A binder for this bacterial anti-sigma factor antagonist had to cover a largely helical surface on which leucine, valine and phenylalanine lay among charged and hydroxyl-bearing side chains. The chemical problem was to bury the greasy parts without leaving polar groups stranded, cut off from both water and a partner.

The target sequence: MTVETKENGNEITIKPVGRLDTTTAPQLEIQINAVLEKAEQLILDFEELEYLSSAGLRVLLSAHKAFMKKGSGKMLICHVNETIYEVFEVTGFLDILNIE

The starting design, a 72-residue minibinder that met the target with three helices and a loop: GSDSDRRRALQAILSLDFDGVGDLVAFYRILRMLLERQMARAEEISERKRELLAELLDQVREEIERYEEALQ

The predicted pose of the binder on its target:
């Protein structure tokens, strides 16, 4: 998995490419944590993400909670394919995460 | 109903601080319970959703075993 990051002021886009599983989830978590303090908008662009495991779900929930605890900024997930959307649906995370 | 059970599980997950192995284990244990309850309603879900739930449940069980060994 590769992770591409783009910054436009306080708007940061992180684009994971490939699979988000037990071995790769820490890589995304490190990138999110590196920008947490300055991000007023974090966009996770899933356009090239093909797979999301339970370990990936944990990282997303941890990041969501970190923005709640920070008290400012928001995390948005976009370009979710149908398979990954179903993961969010069956777990109920559509009701928690900001997904477009 | 099952919707209130799911809501309670999600609220429990949102209460976690993710500050250590204990909270990680708690996350996967709550998610296991949630997925097991969804699987128990197999007659109300599509075959595709059932297969996805089974795959996720296998992953969650492996994570729990891994973290429980680390806590010993």
């Amino acid at each position: 998995m590769t992770v591409e990051t783009k910054e436009n002021g306080n708007e940061i886009t992180i684009k994971p490419v490939g699979r988000l599983d037990t071995t790769t989830a820490p890589q995304l978590e490190i990138q999110i944590n590196a920008v947490l303090e300055k991000a007023e908008q974090l966009i996770l662009d899933f356009e090239e993400l093909e797979y999301l495991s339970s370990a990936g779900l944990r990282v997303l929930l941890s990041a969501h909670k970190a923005f709640m605890k920070k008290g400012s900024g928001k995390m948005l997930i976009c370009h979710v394919n149908e398979t990954i959307y179903e993961v969010f649906e069956v777990t109920g995370f559509l009701d928690i995460l900001n997904i477009e | 109903g099952s919707d209130s059970d799911r809501r309670r599980a999600l609220q429990a997950i949102l209460s976690l601080d993710f500050d250590g192995v204990g909270d990680l284990v708690a996350f996967y244990r709550i998610l296991r319970m949630l997925l097991e309850r969804q699987m128990a309603r197999a007659e109300e879900i599509s075959e595709r959703k059932r297969e996805l739930l089974a795959e996720l449940l296998d992953q969650v069980r492996e994570e729990i075993e891994r973290y429980e060994e680390a806590l010993q």

All structures and affinity changes described here came from computation, not from measurement. Mutations always refer to the binder, and each candidate was built on and compared with the current lead, initially the starting design.

The first candidate carried p.Lys49Gln in helix 3, where the lysine formed a salt bridge with target Glu89 and lay against Val90. Predicted affinity held steady, and the mutation was not kept. Glutamine lost the bridge but touched target Glu86 and Val90, suggesting that this charge pair contributed little.

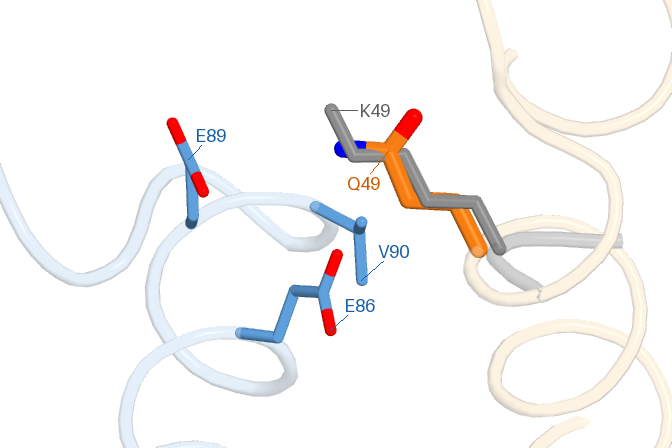
The p.Lys49Gln site near target Glu86, Glu89 and Val90, with the old side chain gray, the new one orange and target residues blue. In every panel, a dashed line is a polar contact in that particular model; the text follows the consensus of the predictions, so the two can differ.

Next door, p.Arg48Ser replaced an arginine that rested on target Glu86 and paired with its charge. This left predicted affinity about level and the lead unchanged. Serine hardly reached Glu86. Exposed salt bridges compete with water, which may explain why this one was dispensable.

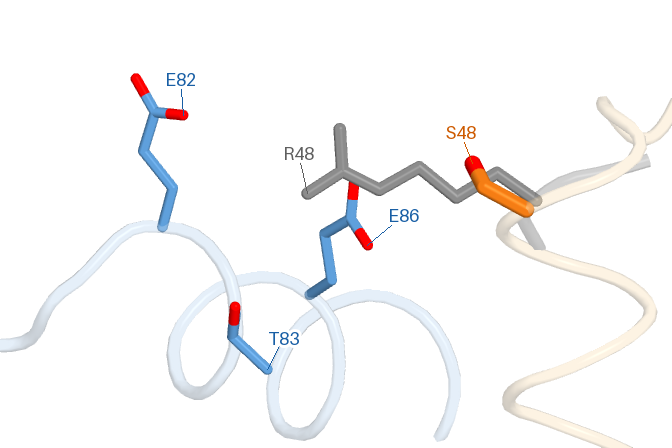
The p.Arg48Ser site with target Glu82, Thr83 and Glu86.

In the loop, p.Asp19Phe changed an aspartate that only grazed target Lys69. Predicted affinity fell, so the mutation was dropped. Phenylalanine found no steady partner, and binder Ile13 lost contact with target Phe93. The ring may have disturbed the loop while burying nothing in return.

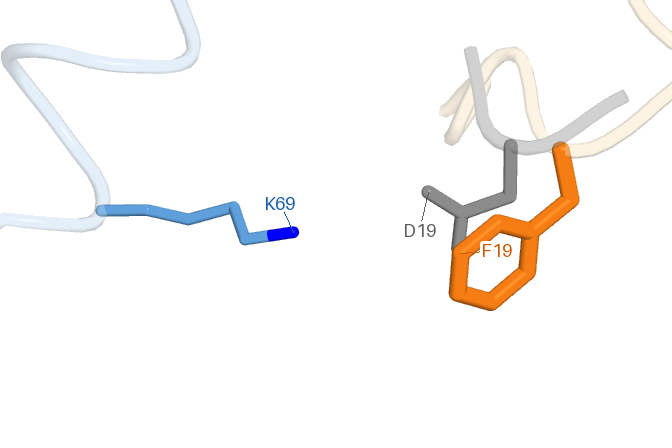
The p.Asp19Phe site with target Lys69.

Helix 2 then received p.Phe27Leu and p.Leu31Phe together. Phe27 lay against target Leu57, Arg58 and Leu61, while Leu31 skimmed Ser54, Leu57, Thr91 and Phe93. Predicted affinity fell sharply, and the pair was discarded. Leu27 touched target Arg58, Leu61 and Ser62, and Phe31 spread across Ser54, Leu57, Arg58, Leu61 and Phe93. However, binder Leu10 and Ile13 both lost target Phe93, and Ile13 also lost Leu61. Relocating the ring probably upset the fit of helix 1, though neither mutation could be blamed individually.

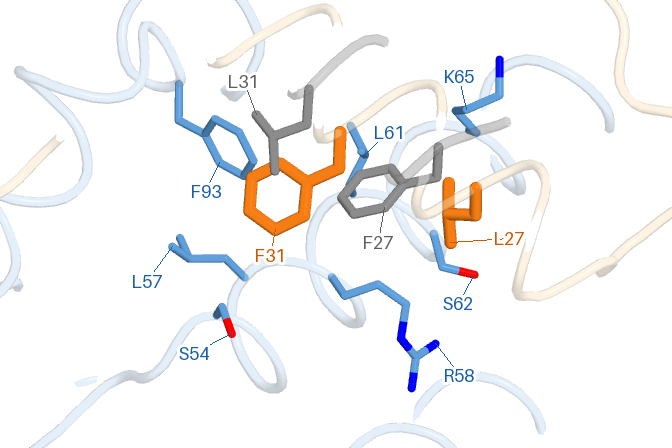
The p.Phe27Leu and p.Leu31Phe sites, with the old binder overlaid on the new pose, beside target Ser54, Leu57, Arg58, Leu61 and Phe93.

With p.Tyr28Phe, helix 2 lost the hydroxyl of a ring that sat against target Ser54 and Arg58. Predicted affinity rose, and this candidate became the current lead. Phenylalanine kept both contacts and also reached target Ala55. The hydroxyl had shown no hydrogen bond to the target, so removing it plausibly made the ring cheaper to bury.

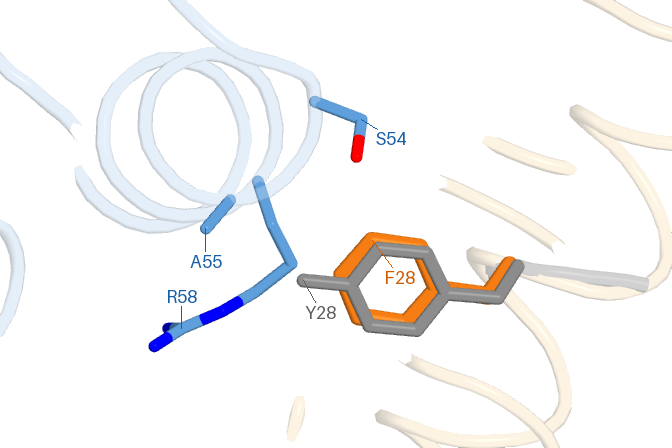
The p.Tyr28Phe site with target Ser54, Ala55 and Arg58.

Another candidate combined p.Arg6Lys in helix 1 with p.Lys49Gln. In the current lead, Arg6 just brushed target Glu89, Gly92 and Asp95, while Lys49 met Glu89 and Val90. No clear change in predicted affinity followed, and neither mutation was retained. Lys6 remained marginal and Gln49 kept Val90, consistent with two tolerant positions at the rim.

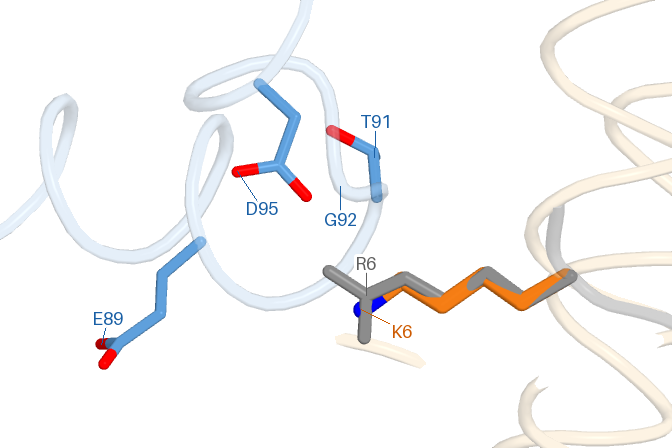
The p.Arg6Lys site with target Glu89, Thr91, Gly92 and Asp95.

The pair p.Gln38Ile and p.Glu55Val replaced a helix 2 glutamine that hydrogen-bonded to the backbone of target Val90 and a helix 3 glutamate that scarcely met Tyr51. Predicted affinity stayed much the same, as did the lead. Ile38 only grazed Val90, Val55 had no stable contact, and binder Leu34 lost target Thr91. The added hydrophobic groups apparently found little to cover.

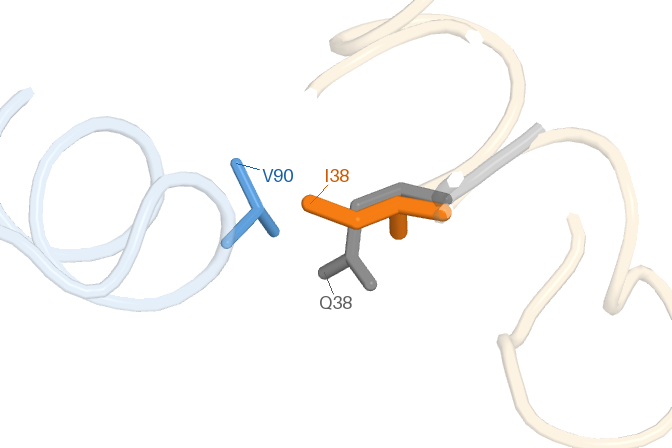
The p.Gln38Ile site with target Val90.

Next came p.Ile13Val in helix 1 and p.Phe18Tyr in the loop. Ile13 touched target Leu61 and Phe93, and Phe18 lay across Arg58, Leu61, Ser62 and Lys65. Predicted affinity rose, and both mutations entered the current lead. Val13 kept only Leu61, while Tyr18 preserved the ring's contacts. Binder Ser15 gained a backbone hydrogen bond to target Lys65, and binder Leu31 settled onto Thr91 and Phe93 as Leu34 left Thr91. A subtle repacking may have been responsible, but the two mutations were never tested separately.

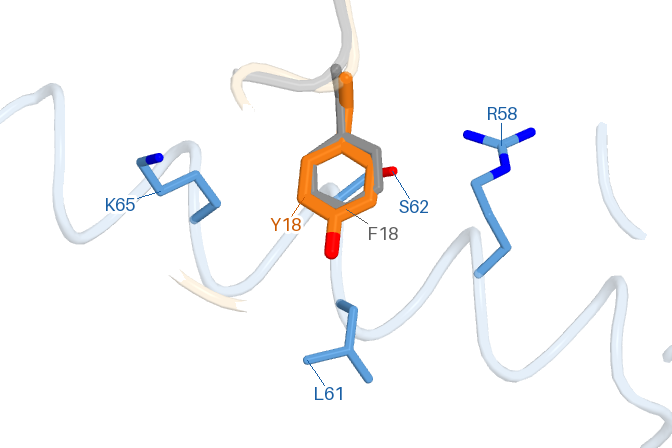
The p.Phe18Tyr site with target Arg58, Leu61, Ser62 and Lys65.

In the following candidate, p.Leu24Ile in helix 2 accompanied p.Lys49Gln. Leu24 leaned on target Arg58, and Lys49 by now touched only Val90. Predicted affinity was essentially unmoved, and the lead stood. Both replacements kept those contacts, so the exact side-chain shape seemed to matter little.

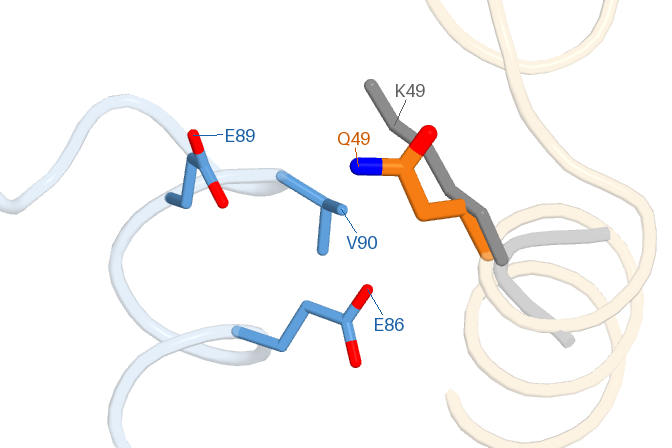
The p.Lys49Gln site with target Glu86, Glu89 and Val90.

The mutation p.Leu52Thr put a small polar residue in helix 3 where leucine covered target Glu86, Val87 and Val90. The candidate matched the current lead in predicted affinity and was set aside. Threonine kept Val87, lost Val90 and hydrogen-bonded to Glu86, perhaps trading nonpolar contact for a polar one of similar worth.

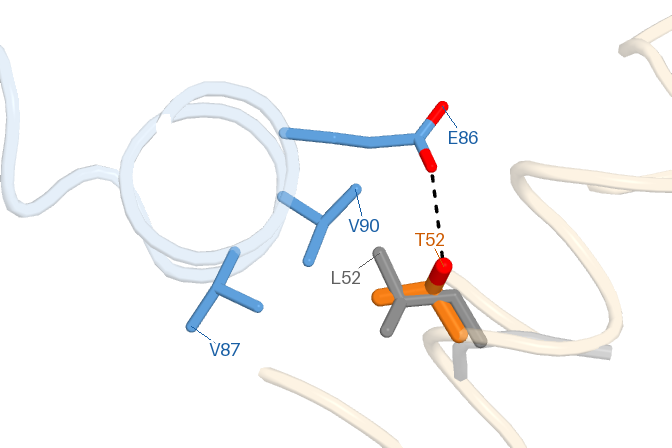
The p.Leu52Thr site with target Glu86, Val87 and Val90.

Back in the loop, p.Tyr18Leu removed the ring spanning target Arg58, Leu61, Ser62 and Lys65. A large fall in predicted affinity ruled it out. Leucine reached only Leu61 and Ser62. Target Lys65 also lost its hydrogen bond to binder Ser15 and its salt bridge to binder Asp17, and binder Phe27 lost target Leu57. A broad ring, whether phenylalanine or tyrosine, likely covered the long arginine and lysine side chains and steadied the loop as leucine could not.

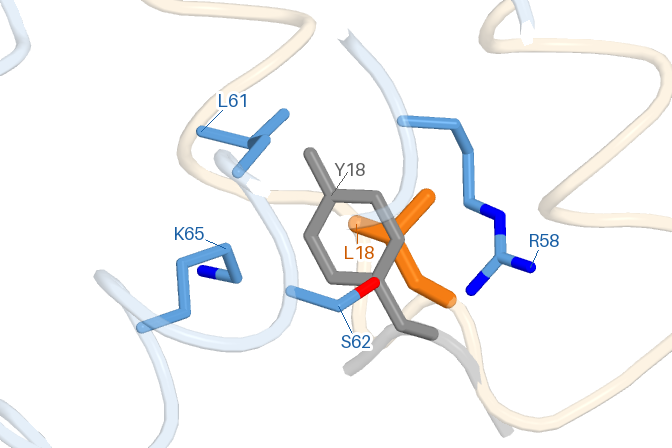
The p.Tyr18Leu site with target Arg58, Leu61, Ser62 and Lys65.

Then p.Leu35Trp in helix 2 was paired with p.Gln59Ser in helix 3. Leu35 made glancing contact with target Val90 and Thr91, while Gln59 touched Ser53 and hydrogen-bonded to Tyr51 and the Ser54 backbone. Predicted affinity fell, and the lead was retained. Trp35 lay on Thr91, and Ser59 bonded to Ser54 but lost Tyr51 and Ser53. Elsewhere, binder Leu31 lost target Thr91, binder Tyr18 lost Leu61, and binder Arg6 lost its salt bridge to Asp95. Either the added bulk or the shorter reach could have shifted the fit.

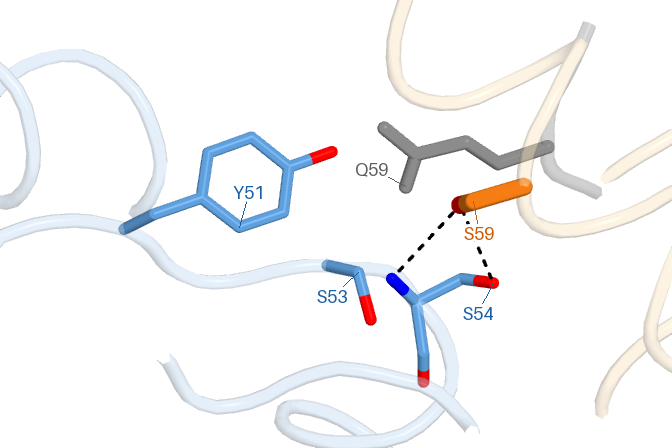
The p.Gln59Ser site with target Tyr51, Ser53 and Ser54.

On its own, p.Glu55Asp shortened a helix 3 side chain that, in the current lead, hydrogen-bonded to target Tyr51. Predicted affinity hardly moved, so glutamate stayed. Aspartate made only faint contact with Tyr51, implying that the bond was worth little.

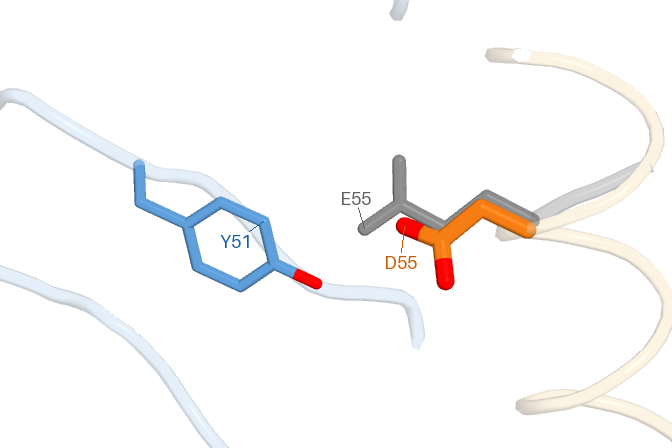
The p.Glu55Asp site with target Tyr51.

In helix 1, p.Leu14Met altered a residue that touched target Ile96 and hydrogen-bonded through its backbone to Lys65. The result was a near tie in predicted affinity, and leucine remained. Methionine kept both interactions and added target His64 and Met68. The contacts did not explain why this wider coverage brought no gain.

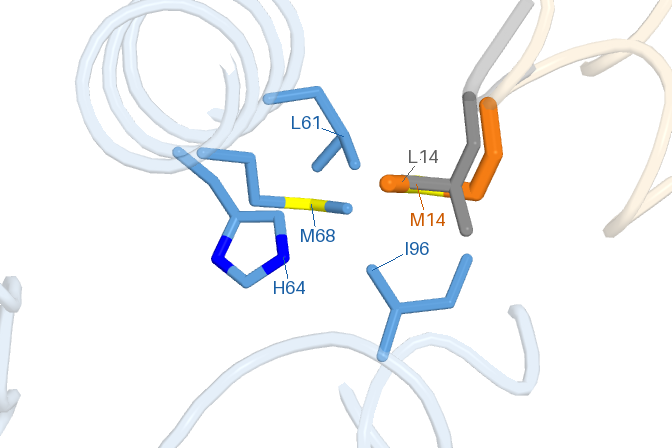
The p.Leu14Met site with target Leu61, His64, Met68 and Ile96.

A further candidate joined p.Lys49Gln and p.Leu52Thr, at residues that both touched target Val90, with Leu52 also covering Glu86 and Val87. Predicted affinity neither rose nor fell appreciably, and the pair was not adopted. Gln49 touched Glu86 and Val90, while Thr52 bonded to Glu86 and kept Val87. Two apparently neutral exchanges remained neutral together.

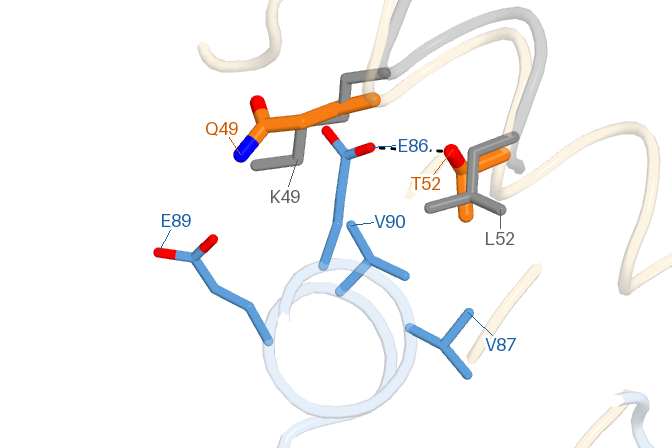
The p.Leu52Thr and p.Lys49Gln sites with target Glu86, Val87, Glu89 and Val90.

The combination of p.Glu55Asp and p.Gln59Asn shortened two side chains that hydrogen-bonded to target Tyr51, with Gln59 also engaging Ser53 and the Ser54 backbone. Predicted affinity remained comparable, leaving the lead in place. Asp55 bonded to Tyr51, and Asn59 bonded to target Thr22, Ser53 and the backbone of Ser54 and Ala55. The richer network may simply have replaced bonds these groups could make with water.

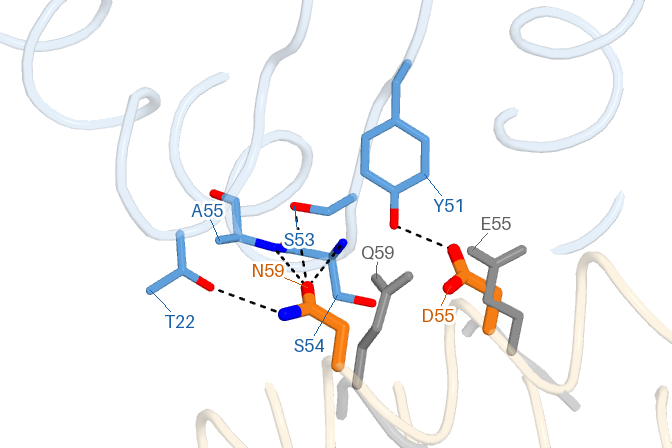
The p.Gln59Asn and p.Glu55Asp sites with target Thr22, Tyr51, Ser53, Ser54 and Ala55.

The best design overall therefore carried p.Ile13Val, p.Phe18Tyr and p.Tyr28Phe. It had a confidently modelled interface and higher predicted affinity than the starting design.

Its sequence: GSDSDRRRALQAVLSLDYDGVGDLVAFFRILRMLLERQMARAEEISERKRELLAELLDQVREEIERYEEALQ

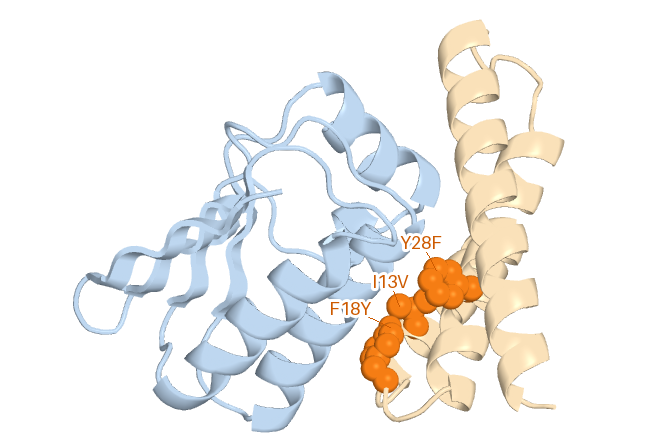
The final complex, with the target pale blue, the binder pale orange and the side chains that differ from the start as orange spheres.

For this target, the predictions favored aromatic coverage of the helix running from Ser54 to Lys65. That meant a ring at binder position 18 beside target Arg58 and Lys65, phenylalanine over tyrosine at 28, and Phe27 kept together with Leu31. Val13 was favored in company with Tyr18. In the best model, binder Leu10 and Leu14 covered the patch around target Phe93 and Ile96, leucines 52, 53 and 56 covered Val87 and Val90, and backbone groups at binder positions 14 to 16 held target Lys65. A polar glutamine or asparagine suited binder position 59, while 6, 48, 49, 52 and 55 tolerated the substitutions tried.

The predictions argued against leucine at binder position 18, phenylalanine at 19, swapping the residues at 27 and 31, and combining Trp35 with Ser59. Extra contacts or hydrogen bonds around the rim did not by themselves raise predicted affinity.